Designing a minibinder against a bacterial DNA-binding protein

The starting design is a helical minibinder of 63 residues, modelled against a DNA-binding protein from the Terrabacteria group. Every structure and every conclusion about binding here comes from computational prediction, not measurement.

Starting design: MPETPYEKSLRVLREALAKGYTDEQAEAALKEAGFSEAHRRVKMNIFREARAKGIDPEKYAYQ

Target: MGAREFTRGRRVVARLAHGGDLLEEIAAVAEEHGMRTAELRAIGALQAARLAFYDQSAHEYGEFAVDAPVELIGLLGNVSLKDGAIFVHAHATLAGHDGACVAGHVAPGCVVFAGELVLQELVGEPLEREFDEVTGLALWRDL

In silico complex, binder last:
């Protein structure tokens, strides 16, 4: 189906600011380096988290909270443009004090305790998101 | 318990939207609240989208 080739650009390693919002801190790193299309990954720990799950028939996100410290076992995502602005889309696997895991779409409100981010720039025509009527999501245009 | 930077920025943006702030006024409010230039660029993108669509700034982050 739809695919587009990119070449590998710069790789940025960053510490996410203690007490900052996970999504906002990643977006700020992308902004500082002018990265409009990138893949991202991170590990670390959060003081609190908000995760979401998409109701595919209602076209609505449901959100759940983790109001306790967690290990950020893995964060996978990407940076692209939405309405001309840098937008971070990420999914996380989180582990609690007993090792039990929850996972989901990362929503605003994840408070960073410590975070280690890698951004890998993708060089090419920037990926832009737009509303997709079939899914109700903002998906990459032309793909 | 203390307000997180995210909670603070959300409060600032909600007030700016409620008061009908211009871009200059909203950015000045974020700067007064202590946000860096990079973070202000991130939050100003959210402010403009929220204003244009008439939505709460917290909802902008959803895909």
């Amino acid at each position: 189906m739809g695919a587009r080739e990119f070449t590998r650009g710069r790789r940025v390693v960053a510490r996410l600011a203690h007490g900052g919002d996970l999504l906002e801190e990643i977006a700020a790193v992308a902004e500082e380096h002018g990265m409009r299309t990138a893949e991202l990954r991170a590990i670390g720990a959060l003081q609190a988290a908000r995760l979401a799950f998409y109701d595919q028939s209602a076209h609505e996100y449901g959100e759940f909270a983790v109001d306790a410290p967690v290990e950020l076992i893995g964060l996978l995502g990407n940076v692209s443009l939405k309405d001309g602005a840098i937008f971070v889309h990420a999914h996380a696997t989180l582990a609690g004090h007993d090792g039990a895991c929850v996972a989901g779409h990362v929503a605003p409100g994840c408070v960073v305790f410590a975070g280690e981010l890698v951004l890998q720039e993708l060089v090419g025509e920037p990926l832009e998101r737009e509303f997709d009527e079939v899914t109700g999501l903002a998906l990459w245009r032309d793909l | 318990m203390p307000e997180t930077p995210y909670e603070k920025s959300l409060r600032v943006l909600r007030e700016a939207l409620a008061k009908g702030y211009t871009d200059e006024q909203a950015e000045a409010a974020l700067k007064e609240a202590g946000f860096s230039e990079a973070h202000r660029r991130v939050k100003m993108n959210i402010f403009r989208e929220a204003r244009a669509k008439g939505i709460d700034p917290e909802k902008y982050a959803y895909q």

The binder touches the target in three places. Near its N-terminus, Thr4, Pro5 and Tyr6 rest around the target loops carrying Gly19 and Pro108. Its third helix lays His39, Arg41, Val42 and Lys43 along an acidic target helix bearing Glu24, Glu25 and Glu31, then runs on toward target Asp83. Its tail, Ala61 to Gln63, reaches target Pro108 and the strands holding Tyr61, Phe87 and His89. This design is the first running best, and all mutations are in the binder.

1. What does leucine in place of Asn45 do? Predicted binding is weaker. In the third helix, Asn45 hydrogen-bonds to target Glu31 and touches Ala85. Leucine is similar in size but cannot make that bond, which may matter, although the mutant's placement is too uncertain to show its contacts.

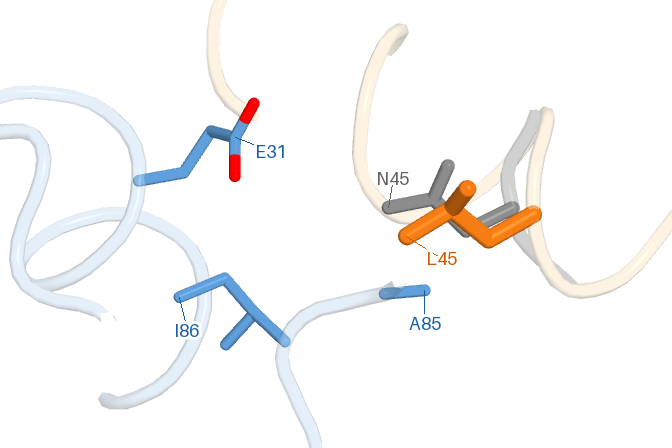
Leucine (orange) in place of Asn45 (gray), with target Glu31, Ala85 and Ile86 in blue. Each close-up shows one of several predicted models, with close polar atoms joined by dashes; the text follows the consensus of the predictions, so the two can differ.

2. What about glycine in place of Ala38, together with tryptophan in place of Asn45? The pair comes out behind in the prediction, with no reliable docking position. Ala38 only grazes the target helix. Glycine could loosen the binder's third helix, and tryptophan could crowd target Glu31 and Ala85, but these effects cannot be separated here.

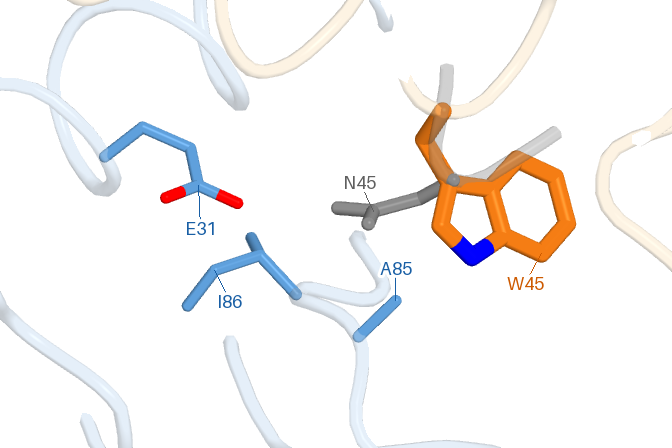
Tryptophan in place of Asn45, near target Glu31, Ala85 and Ile86.

3. Does phenylalanine in place of Tyr6 matter? Computed binding stays about level. This first-helix ring still lies against target Asp21 and Pro108, though it leaves Gly109, and binder Tyr62 leaves target Ala52. The hydroxyl seems to add little in this design. Like other mutants that merely tie, this one is not carried forward.

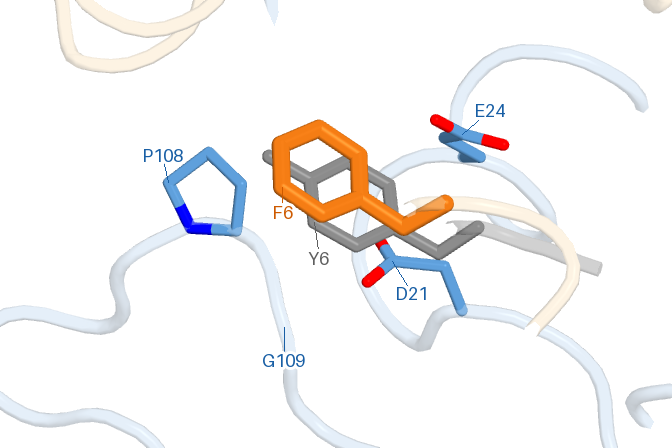
Phenylalanine in place of Tyr6, with target Asp21, Glu24, Pro108 and Gly109.

4. How does asparagine in place of Tyr62 fare? The prediction hardly changes. The tail's tyrosine touches target Ala52, Tyr61 and Ala107, hydrogen-bonds to Glu63 and has a backbone hydrogen bond with Lys82. Asparagine only brushes target Pro108, and binder Asn45 also loses its bond to target Glu31. The contacts do not explain why these losses cost so little.

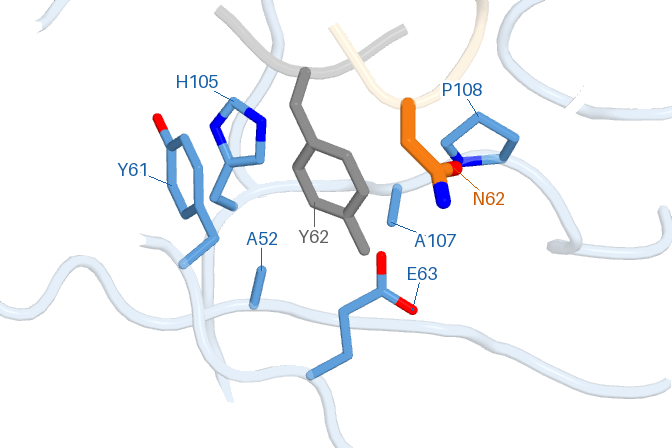
Asparagine in place of Tyr62, among target Ala52, Tyr61, Glu63, Ala107 and Pro108.

5. What follows from glutamine in place of Lys53? There is no clear predicted gain or loss. Lysine forms a salt bridge from the third helix to target Asp83, while glutamine finds no lasting contact. The bridge appears dispensable, as surface salt bridges often are when water competes for the charges.

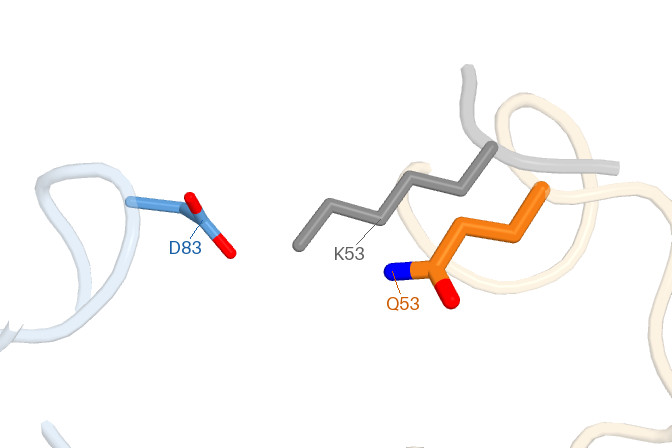
Glutamine in place of Lys53, beside target Asp83.

6. What happens with tryptophan in place of His39? Computed binding goes down sharply. Histidine sits against target Glu25 and Ala28 and hydrogen-bonds to Glu25, whereas the mutant cannot be placed with confidence. The larger ring probably cannot keep that bond and still fit between the two helices.

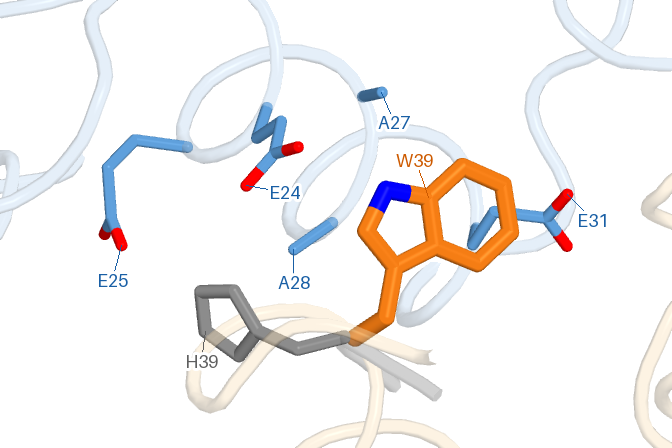
Tryptophan in place of His39, with target Glu24, Glu25, Ala27, Ala28 and Glu31.

7. Does glutamine in place of Arg41 shift the result? Predicted binding is much the same. Arginine leans from the third helix onto target Glu31, which the shorter, neutral glutamine scarcely reaches. Neither the charge nor the length seems essential here.

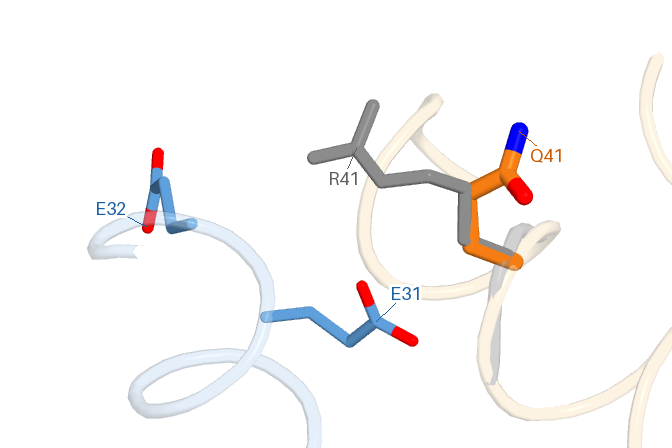
Glutamine in place of Arg41, near target Glu31 and Glu32.

8. And glutamate in place of Lys43? This mutation is predicted to destabilize the complex severely. It removes the salt bridge from the third helix to target Glu24, and no dependable bound arrangement emerges. Repulsion is the likely cause, since a negative side chain would now face an acidic surface.

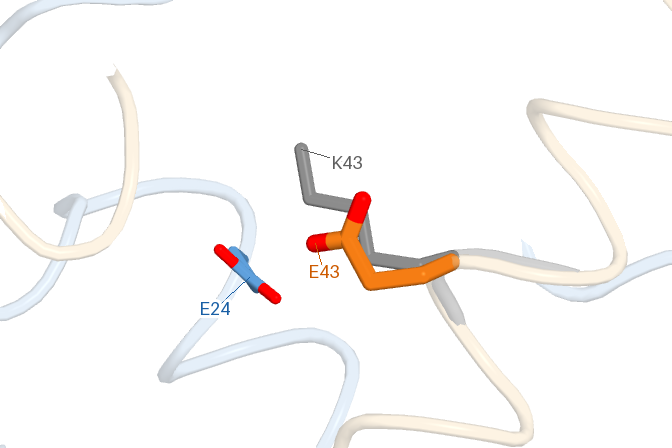
Glutamate in place of Lys43, laid onto the earlier design's pose beside target Glu24.

9. What is the effect of methionine in place of Glu49? The mutant roughly ties in the prediction. Methionine keeps the third helix in touch with target Asp83 and removes a close pairing of negative charges. Elsewhere, binder Tyr62 adds packing against target Glu63, while binder Thr4 and Pro5 leave target Val111 and Gly20. Any relief from repulsion may be small or offset.

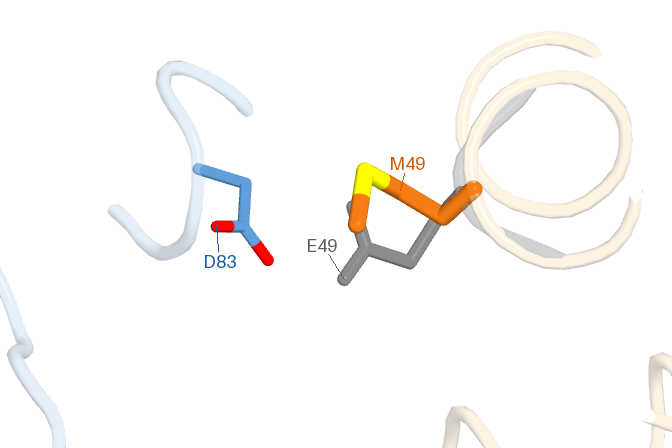
Methionine in place of Glu49, next to target Asp83.

10. How do phenylalanine in place of Lys43 and leucine in place of Tyr62 fare together? They bring a large predicted gain, and this mutant becomes the running best. Phe43 lies against target Glu24 without the former salt bridge, and Leu62 trades the tyrosine's contacts for a light touch on target His105. The N-terminal region also resettles: binder Thr4 meets target Gly19, binder Tyr6 forms a backbone-to-backbone hydrogen bond with that glycine, and binder Ser9 bonds to target Glu24. Contacts from this region to target Val111, Gly20 and Pro108 are lost. The new seating may explain the gain, but neither mutation can be credited alone.

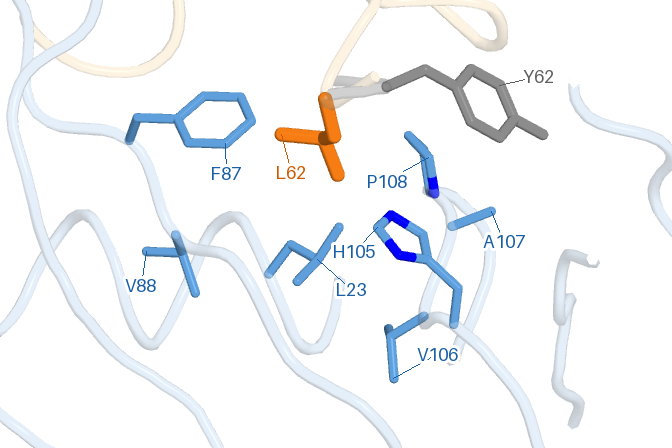
Leucine in place of Tyr62, among target Phe87, His105, Ala107 and Pro108.

11. What comes of tryptophan in place of Asn45 with isoleucine in place of Ala61? Predicted binding is far weaker than for the new running best, and the mutant has no trustworthy placement. Asn45 had rested on target Ala85, while Ala61 in the tail skimmed target Phe87. Either larger side chain might crowd the interface, though every mutant that replaces Asn45 has fallen behind.

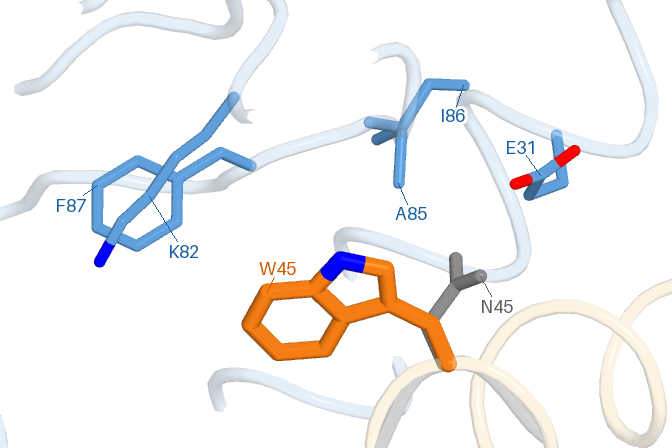
Tryptophan in place of Asn45, laid onto the earlier design's pose near target Glu31, Lys82, Ala85 and Phe87.

12. Does isoleucine in place of Gln63 make a difference? Computed binding holds about steady. The terminal glutamine has only faint contact with target Tyr61, Lys82 and Phe87, while isoleucine settles against Phe87 and His89. Hydrophobic packing may be worth little at a chain end that can move freely.

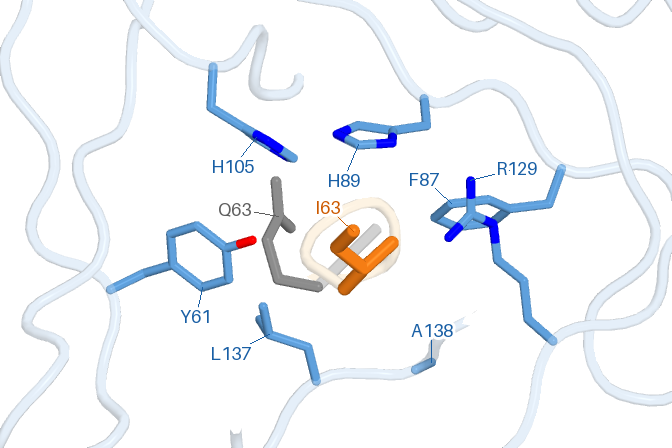
Isoleucine in place of Gln63, with target Tyr61, Phe87 and His89.

13. What does tyrosine in place of Pro5 do? It comes out about even in the prediction. Proline touches target Gly19 from the start of the first helix. Tyrosine adds a backbone-to-backbone hydrogen bond there and spreads over target Gly20 and Glu25. The contacts alone do not explain the lack of benefit.

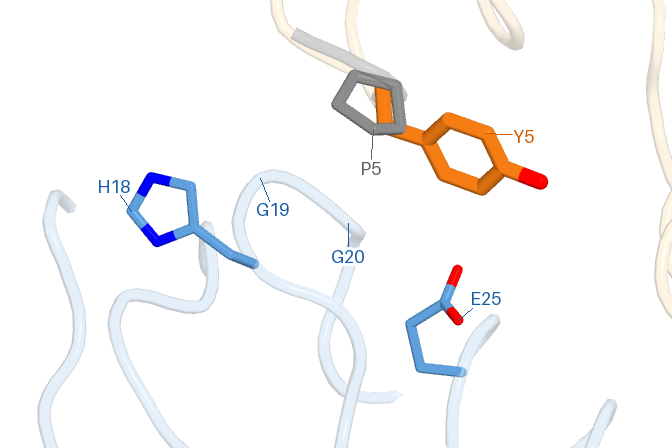
Tyrosine in place of Pro5, beside target His18, Gly19, Gly20 and Glu25.

14. How about tryptophan in place of Glu58? The result is a predicted loss. In the binder's last loop, glutamate hardly reaches target Pro108, whereas tryptophan lies against both Pro108 and Glu63. Binder Pro5, Tyr6 and Glu49 gain contacts too. However, Thr4 leaves target Gly19, and Tyr6 loses both its backbone bond to that glycine and its contact with target Glu24. The bulky ring may draw the binder out of a more useful seating.

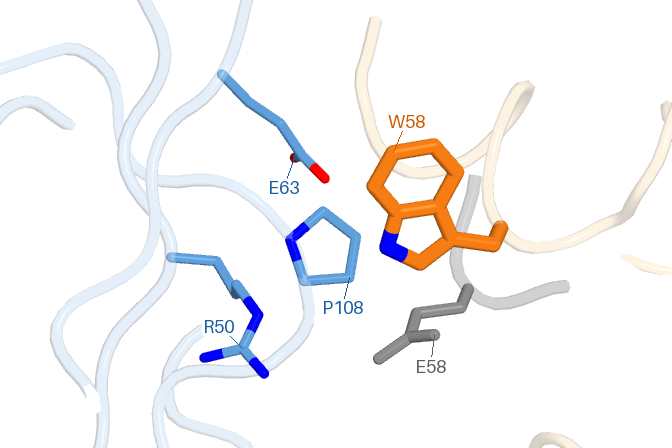
Tryptophan in place of Glu58, near target Arg50, Glu63 and Pro108.

15. What happens with arginine in place of Leu62? Computed binding goes down. Where leucine brushed target His105, arginine touches Pro108 and forms a salt bridge with Glu63. Other contacts appear, including a bridge from binder Lys53 to target Asp83. Yet binder Val42 leaves target Glu24, and target Gly19 again loses the Thr4 contact and the Tyr6 backbone bond. This suggests that the hold on Gly19 outweighs these added charge pairs.

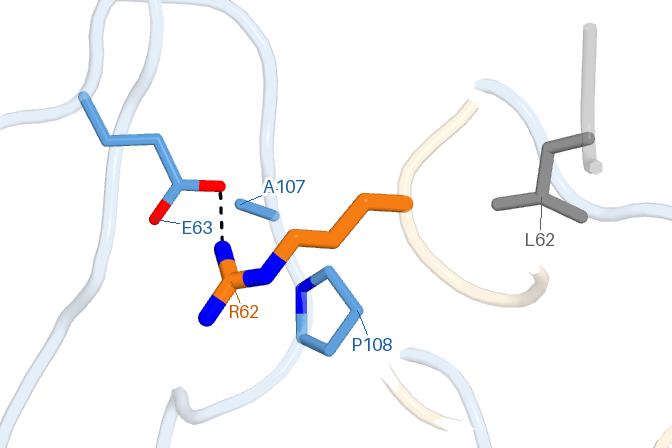
Arginine in place of Leu62, with the old binder laid onto the new pose near target Glu63, Ala107 and Pro108.

16. Does alanine in place of Glu49 change anything? Predicted binding is essentially unchanged. In the running best, glutamate only grazes target Lys82, and alanine makes no consistent contact. Together with the methionine result, this suggests that the position contributes little.

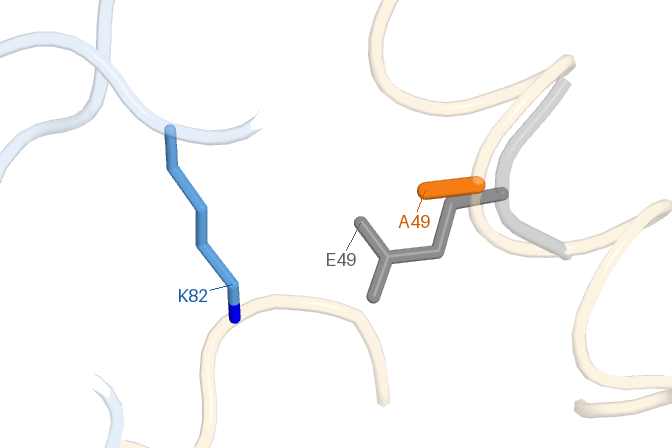
Alanine in place of Glu49, beside target Lys82.

17. How does leucine in place of Pro5 fare? It comes out ahead in the prediction and becomes the running best. Leucine rests on target Gly19 and Gly20 and makes a backbone-to-backbone hydrogen bond with Gly19, while binder Ala38 loses contact with target Ala28. Unlike proline, leucine has a backbone NH to donate. Tyrosine also bonded to Gly19 without a gain, however, so the smaller aliphatic side chain probably matters as well.

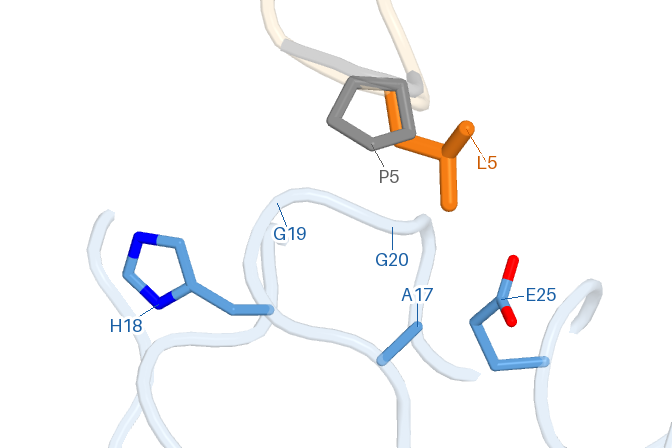
Leucine in place of Pro5, with target His18, Gly19, Gly20 and Glu25.

18. And asparagine in place of Arg41? Computed binding barely moves. Both side chains touch target Glu31, though binder Val42 loses contact with target Glu24 in the mutant. As with glutamine, a neutral polar residue seems to serve about as well as arginine.

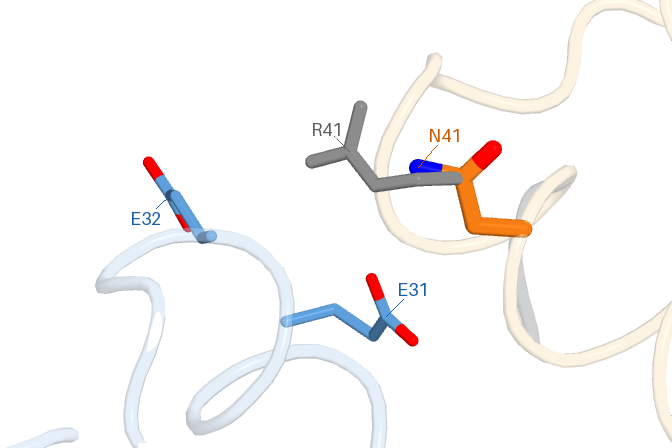
Asparagine in place of Arg41, near target Glu31 and Glu32.

19. What is the effect of arginine in place of Tyr60? Predicted binding is stronger, and the mutation is kept. Arginine preserves this loop position's contact with target Pro108, lies against Glu24, and forms salt bridges with Asp21 and Glu24. In the tail, Leu62 gains packing and a backbone hydrogen bond with target His105, and Gln63 bonds to target Tyr61. Binder Ala61 and Leu62 leave target Pro108 and Glu63, and binder Lys53 no longer sits near the like charge of target Lys82. Pairing with the acidic patch plausibly anchors the loop and helps position the tail.

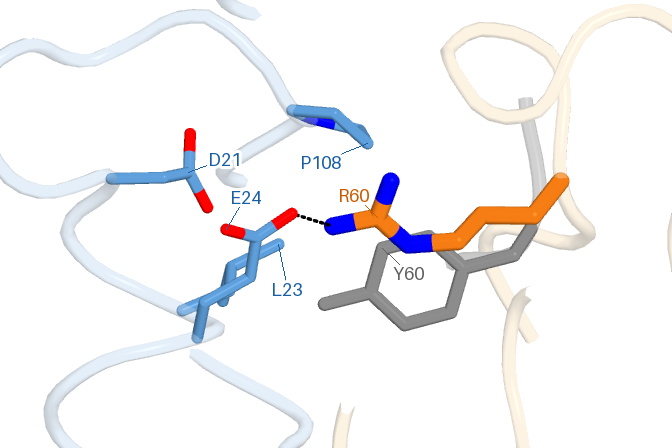
Arginine in place of Tyr60, among target Asp21, Leu23, Glu24 and Pro108.

The best design overall carries leucine in place of Pro5, phenylalanine in place of Lys43, arginine in place of Tyr60 and leucine in place of Tyr62. Its predicted binding is far stronger than that of the starting design, and its interface is modelled with confidence.

Final design: MPETLYEKSLRVLREALAKGYTDEQAEAALKEAGFSEAHRRVFMNIFREARAKGIDPEKRALQ

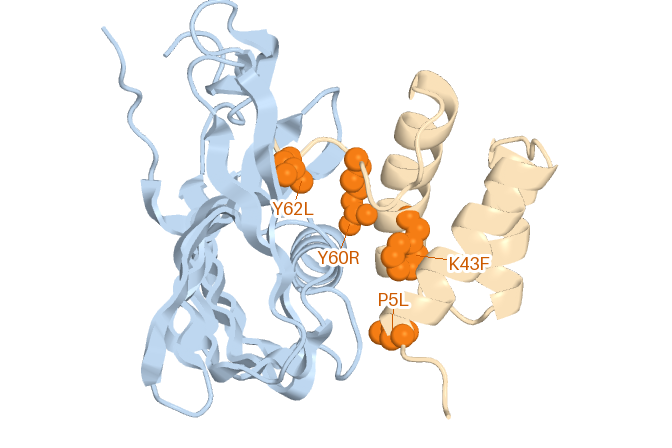
The final complex, with the target pale blue, the binder pale orange and the side chains that differ from the start as orange spheres.

At the target's Gly19 loop, the predictions favor backbone hydrogen bonds from binder positions 5 and 6, with Thr4 alongside. Leucine suits position 5 better than proline or tyrosine, and position 6 holds an aromatic ring against target Asp21.

Along the target's acidic helix, they favor histidine at binder position 39 to bond with target Glu25, and arginine at 60 to pair with target Asp21 and Glu24. The binder's hydrophobic Val42, Phe43 and Ile46 gather around that same Glu24, while its small, polar Asn45 rests on target Ala85. In the tail, Leu62 lies against target Tyr61, His105 and Ala107, although its predicted benefit is established only together with Phe43. Binder positions 41, 49, 53 and 63 tolerate the replacements tried.

The predictions argue against a negative charge at binder position 43, tryptophan at 39, and leucine or probably tryptophan at 45. They also disfavor tryptophan at 58 and arginine at 62, where new local contacts come with a looser hold on target Gly19.